Nanobody edits against a DUF1659 domain-containing protein

The target was a DUF1659 domain-containing protein from Romboutsia, possibly a single domain of it. The site combined a largely hydrophobic helical face with a neighboring strand and loops.

Target sequence: MAVVATKNPSGLKLRLSAGKDPETDKLIVKSRTYGNVNPSASNDALYEVGEVIFNLMDSTKFSLLEVSRVDNTVLSA

Starting nanobody, numbered sequentially along the chain: QVQLVESGGGLVQAGGSLRLSCAASGFTSSDYIVAWYRQAPGKEREWVAAINTGNGKTKYADSVKGRFTISRDNAKNTVYLQMNSLKPEDTAVYYCYVIEQNMYWGQGTQVTVSA

Backbone model:
């Protein structure tokens, strides 16, 4: 019996720096996840989408820390 | 529920112009990104241009800078892609994507540029 993989739509997660807290000197990190992403999209395509989103954001105080694929593959038998 | 309709594709000679439209409805926010992607036969879908409808910022792929202009008509909830100085390599199906909480896209509109 072979296990069947169902590739549901993926997520694209951005981790952003909002600068440092002046009292603690710790990095303020925010995350945003976008859904309904093609699970077969290449890593290059996903990173490009992440950069496009980041560059169109309204704040010059953010830095882009990470772009991640959130895999939603379901395994069944 | 977000719905997208692309239009404005067609056949044009190299050096010509076309304007694509992406009419969108069902948005609950005015602060989302509209992006155009294109896919030529046998190739992966590639990003072309994007606009943030809330702040008006735009960004273009290097291959189209200076030739394509993305714009928005807020009253009509429509985003346009003005394509000038078209080349045969611009031939593709063009898709309008909306990036809100989820990504949505339309059925695409064919653009064919003959030599």
């Amino acid at each position: 019996m072979a296990v069947v993989a169902t590739k549901n739509p993926s997520g694209l997660k951005l981790r952003l720096s909002a600068g440092k807290d002046p009292e603690t000197d710790k990095l303020i990190v925010k995350s945003r996840t976008y859904g309904n992403v093609n699970p077969s999209a290449s890593n290059d395509a996903l990173y490009e989408v992440g950069e496009v989103i980041f560059n169109l954001m309204d704040s010059t105080k953010f830095s882009l820390l990470e772009v991640s694929r959130v895999d939603n593959t379901v395994l069944s038998a | 529920q977000v719905q997208l309709v692309e239009s404005g594709g067609g056949l044009v000679q190299a050096g010509g112009s076309l304007r694509l439209s992406c009419a969108a409805s069902g948005f609950t926010s005015s602060d989302y990104i509209v992006a155009w992607y294109r896919q030529a036969p046998g190739k992966e879908r590639e990003w072309v241009a994007a606009i943030n409808t809330g702040n008006g910022k735009t960004k273009y792929a290097d291959s189209v800078k200076g030739r394509f202009t993305i714009s928005r008509d807020n009253a009509k909830n429509t985003v346009y892609l003005q394509m000038n100085s078209l080349k045969p390599e611009d031939t593709a199906v063009y898709y309008c994507y909306v990036i809100e909480q989820n990504m949505y896209w339309g059925q695409g509109t064919q653009v064919t540029v003959s030599a």

All structures and binding effects were computed, reflecting how a model judged each interface, and none was measured.

At the start, binder I33, W47 and CDR2 met the target helix around V52, I53 and L56. In CDR3, I99 lay against target Y34 and I53, while the backbones of Q101 and M103 hydrogen-bonded to that of target G35. Each mutant was made from the current lead, initially this design.

With E100T, the nanobody was predicted to bind about as tightly as the current lead. Both side chains only grazed target Y34, suggesting that the charge mattered little. The edit was not kept.

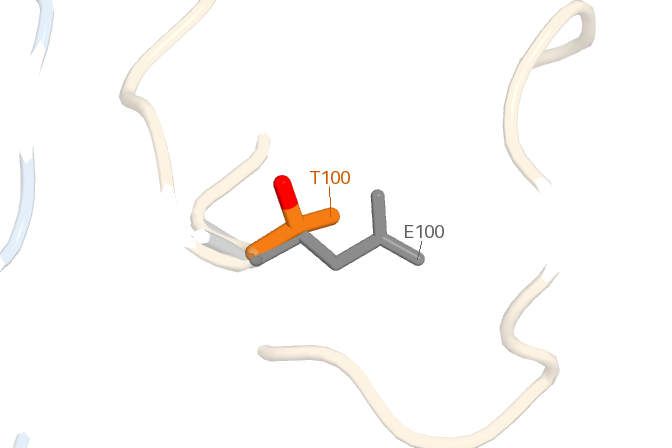
E100T, with no target residue close enough to draw; close-ups show old side chains in gray, new ones in orange and target residues in blue. The close-ups each come from a single predicted structure, whose polar contacts are dashed; the discussion ignores those that don't recur across predictions.

N55H in the binder's CDR2 produced looser predicted binding than the current lead and was dropped. Histidine preserved the hydrogen bond to the target L56 backbone, and binder K57 gained one to the backbone of target N55, so the contacts did not explain the decline.

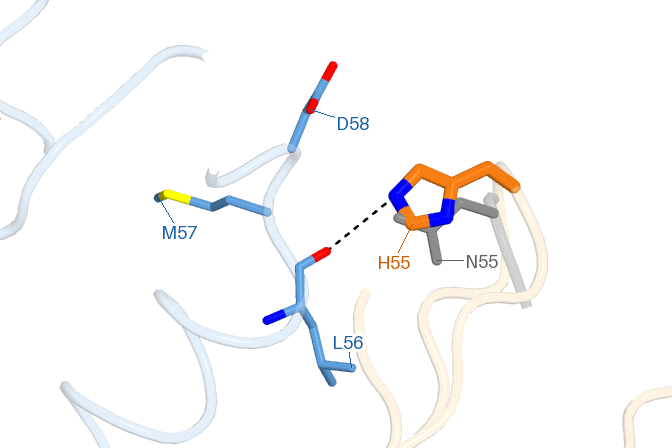
Binder N55H with target L56, M57 and D58.

In the Q101Y, N102Q and M103N mutant, predicted recognition of the target was far poorer. The original CDR3 residues had paired with target G35 and touched N36, with methionine reaching L12 and V37. The mutant could not be placed reliably and was discarded. Losing the hydrophobic methionine was a plausible cause, but no edit was isolated.

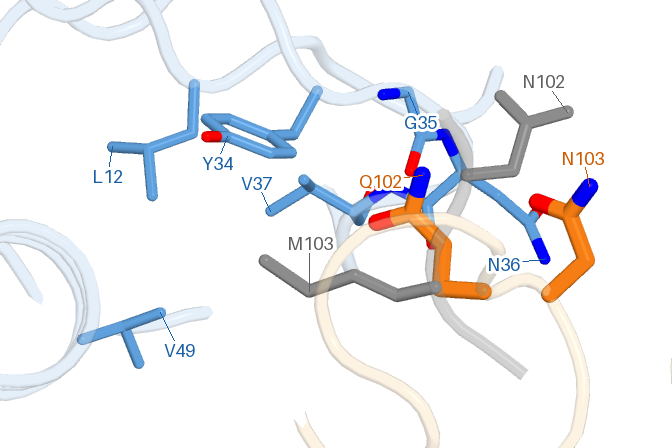
M103N and N102Q, laid onto the earlier design's pose, with target L12, Y34, G35, N36, V37 and V49.

For E100D, N102D and M103G together, the model indicated a much weaker interface, with no dependable pose. Glycine removed the side chain that had reached target L12 and V37, although the aspartates, replacing residues beside target Y34, G35 and N36, could also have contributed. The current lead stood.

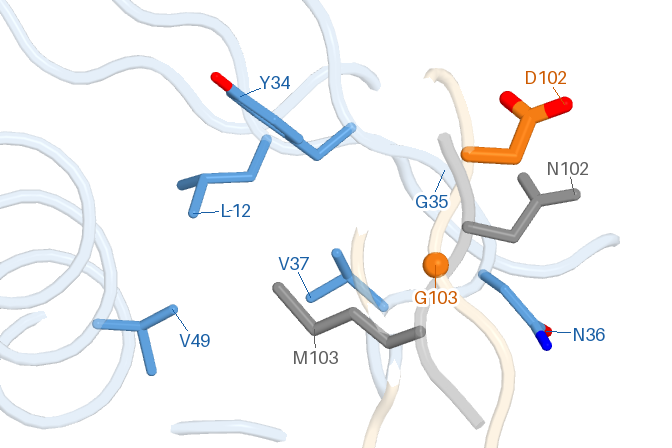
M103G and N102D with target L12, Y34, G35, N36, V37 and V49.

Swapping in N102F left predicted binding about level with the current lead. The ring rested against target G35 and N36 as asparagine had, so its extra surface apparently found little use. It was not adopted.

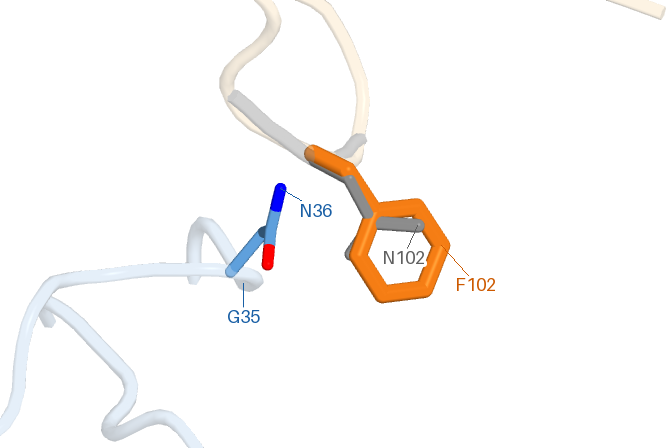
N102F with target G35 and N36.

As a result of N55S, K59L and E100T, predicted affinity increased, and this mutant became the current lead. Lysine 59 had touched target N55, whereas leucine also covered V52 and L56, a plausible match for the hydrophobic helix. Serine 55 gave up the hydrogen bond to target L56, and threonine 100 remained marginal to Y34. Binder N52 also settled against target L56, and K57 bonded to the target N55 backbone. E100T alone had been neutral, but the individual contributions here remained unresolved.

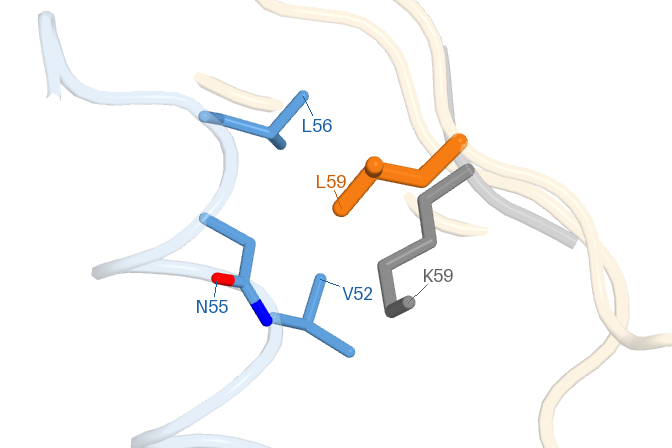
K59L with target V52, N55 and L56.

With I51P, I99V and N102L, the nanobody was predicted to bind far more loosely, and its placement became uncertain. Binder I51 had only brushed target L56, but proline may have distorted its strand. Valine shortened the side chain contacting target Y34 and I53, while leucine replaced the asparagine beside G35 and N36. The effects were inseparable, and none of the edits was kept.

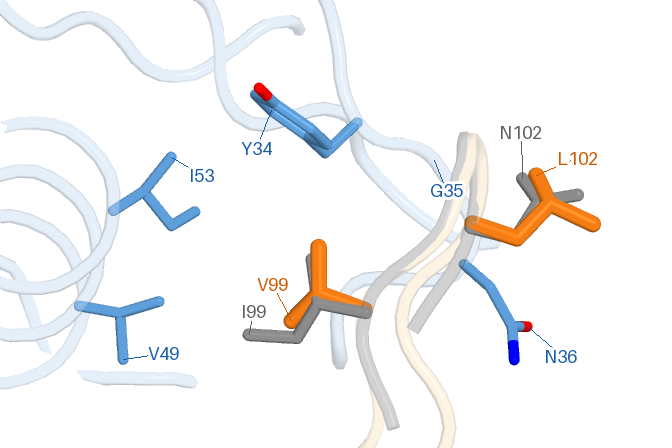
I99V and N102L with target Y34, G35, N36, V49 and I53.

I51T, T100V and N102K produced much looser predicted binding than the current lead, without a trustworthy pose. Binder I51 and T100 had made little target contact, while N102 had lain against target G35 and N36. A polar residue at the usually inward-facing position 51, or the new charge at 102, may have been responsible. The set was discarded.

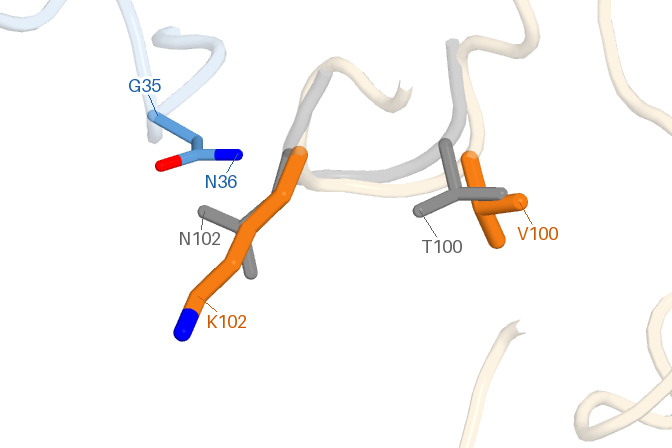
N102K and T100V with target G35 and N36.

In the A50S mutant, predicted recognition was poorer, and alanine was retained. Both residues only skimmed target V52 and L56, but binder N52 lost its packing and hydrogen bond with L56. A hydroxyl may have been poorly suited to these hydrophobic surroundings.

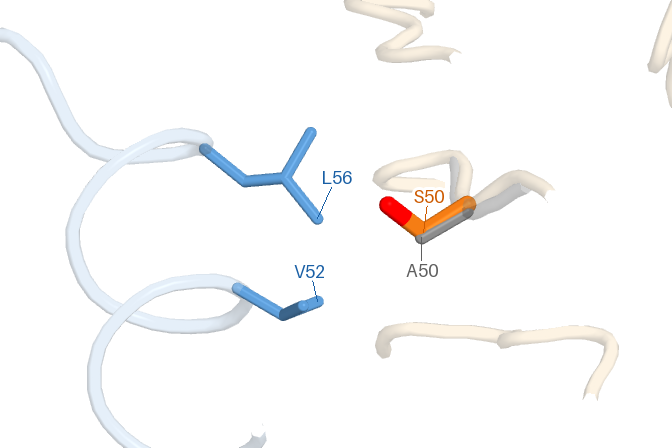
A50S with target V52 and L56.

The model indicated that I33V left the interface about as strong as before. The shorter CDR1 side chain kept target L56 but no longer reached I53, and binder N52 again disengaged from L56. These contacts therefore seemed dispensable, so the N52 change alone was unlikely to explain A50S. The current lead was unchanged.

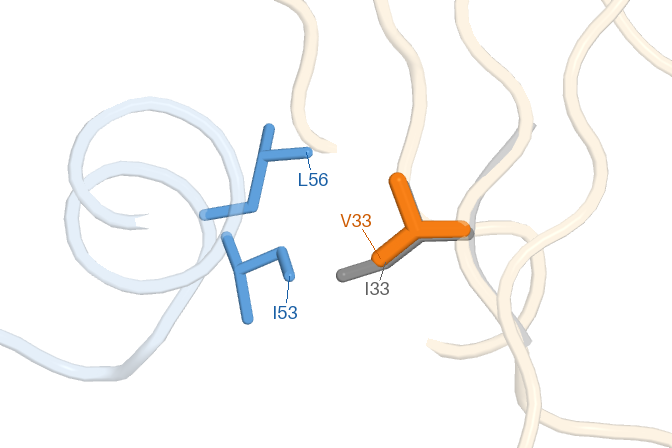
I33V with target I53 and L56.

Swapping in S55N, L59K and M103G gave a far weaker predicted binder with no reliable pose, and the mutant was dropped. The first two edits restored starting residues, removing the leucine that covered target V52, N55 and L56. Because the starting design had docked with those residues, suspicion fell mainly on the loss of M103, which in the current lead contacted target L12, V37 and V49.

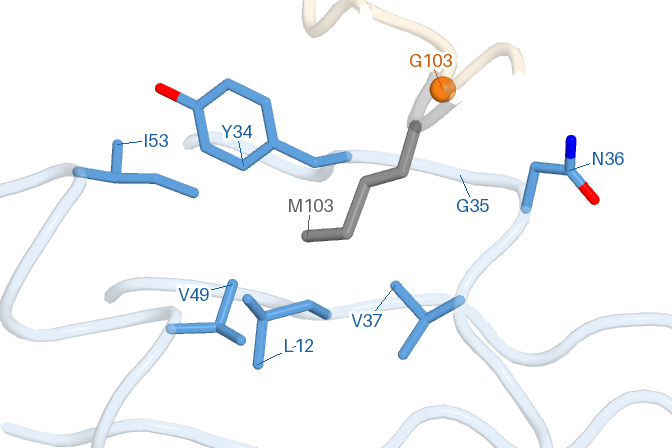
M103G with target L12, Y34, G35, N36, V37, V49 and I53.

After N102W, predicted affinity roughly held. Like asparagine and phenylalanine, tryptophan lay against target G35 and N36, suggesting room for bulk but no reward for it. Asparagine stayed.

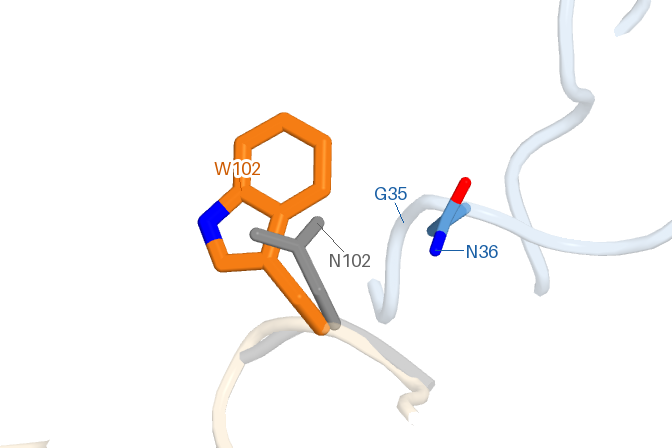
N102W with target G35 and N36.

With A50I, T58R and Q101L, the nanobody was predicted to bind much more loosely and could not be positioned with confidence. Binder A50 had lightly touched target V52 and L56, T58 had grazed L56, and Q101 had paired with G35 through its backbone. Isoleucine may have crowded the helix, though no edit could be singled out. All were dropped.

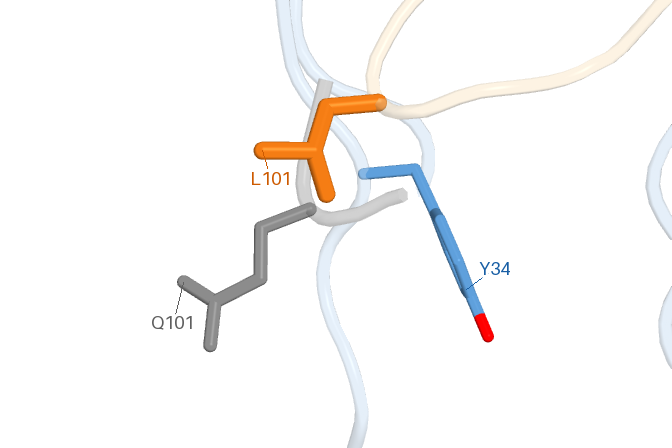
Q101L with target Y34.

I33D, compared with the current lead, produced tighter predicted binding and was carried forward. Aspartate kept contact with target L56 but lost I53, and binder N52 let go of L56. The neutral I33V edit had done the same, so the contacts did not account for the gain.

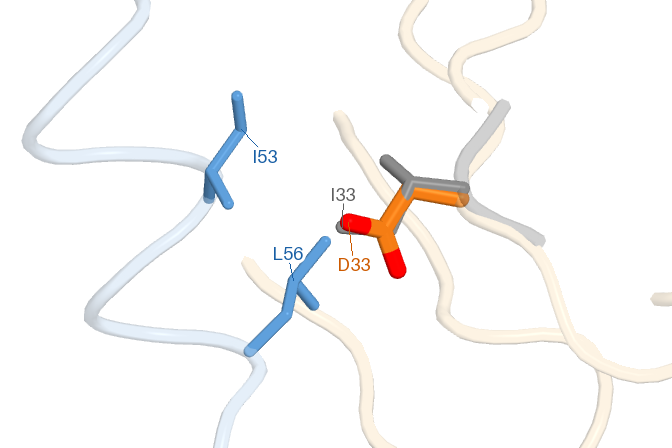
I33D with target I53 and L56.

In the Y97R mutant, predicted recognition was better, making it the current lead. Tyrosine at the base of CDR3 had made no consistent target contact, whereas arginine reached target V49, and binder M103 additionally met target Y34. No salt bridge appeared, so the benefit may have come from the reach and flexibility of the arginine chain.

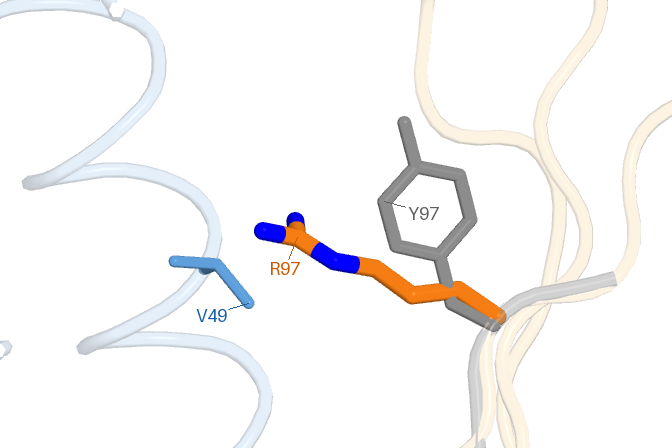
Y97R with target V49.

For Y104N, the model indicated a much weaker interface, and tyrosine was retained. It had only brushed target N36, and asparagine made no lasting contact, yet the neighboring residues rearranged. Binder I99 traded target Y34 for V52, T100 moved against Y34, Q101 lost its backbone bond to target G35, and N102 also left G35. The tyrosine probably helped hold CDR3 in its binding shape.

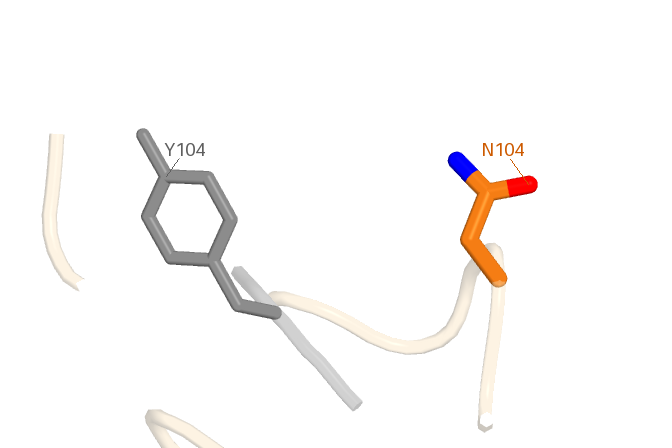
Y104N, with the old binder laid onto the new pose and no target residue close enough to draw.

The best design carried I33D, N55S, K59L, Y97R and E100T. It was predicted to bind far better than the start, with a confidently modelled interface.

Final sequence: QVQLVESGGGLVQAGGSLRLSCAASGFTSSDYDVAWYRQAPGKEREWVAAINTGSGKTLYADSVKGRFTISRDNAKNTVYLQMNSLKPEDTAVYYCRVITQNMYWGQGTQVTVSA

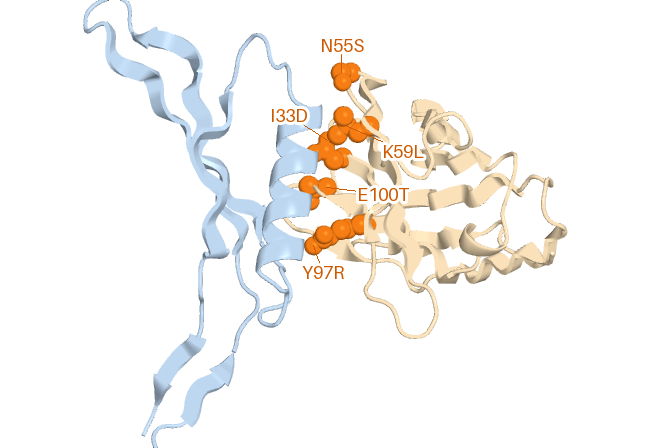
The final complex, with the target in pale blue, the binder in pale orange and side chains differing from the start as orange spheres.

Along the target strand, the predictions favored backbone pairing from binder positions 101 and 103 to target G35. They favored hydrophobic side chains alongside it, with M103 against target L12, Y34, V37 and V49, I99 against Y34 and I53, and the aromatic Y104 apparently supporting the loop. On the helix, the preferred design placed W47 and L59 against target V52, a long arginine at 97 against V49, and K57 against L56, bonding to the backbone of target N55 and M57. Aspartate was favored at binder position 33 for unclear reasons, while 100 tolerated threonine and 102 tolerated aromatic rings.

The predictions disfavored serine at binder position 50, histidine at 55 and asparagine at 104. Every mutant replacing M103 or I51 also fared far worse, always alongside other edits, which argued for preserving both without establishing either as the cause.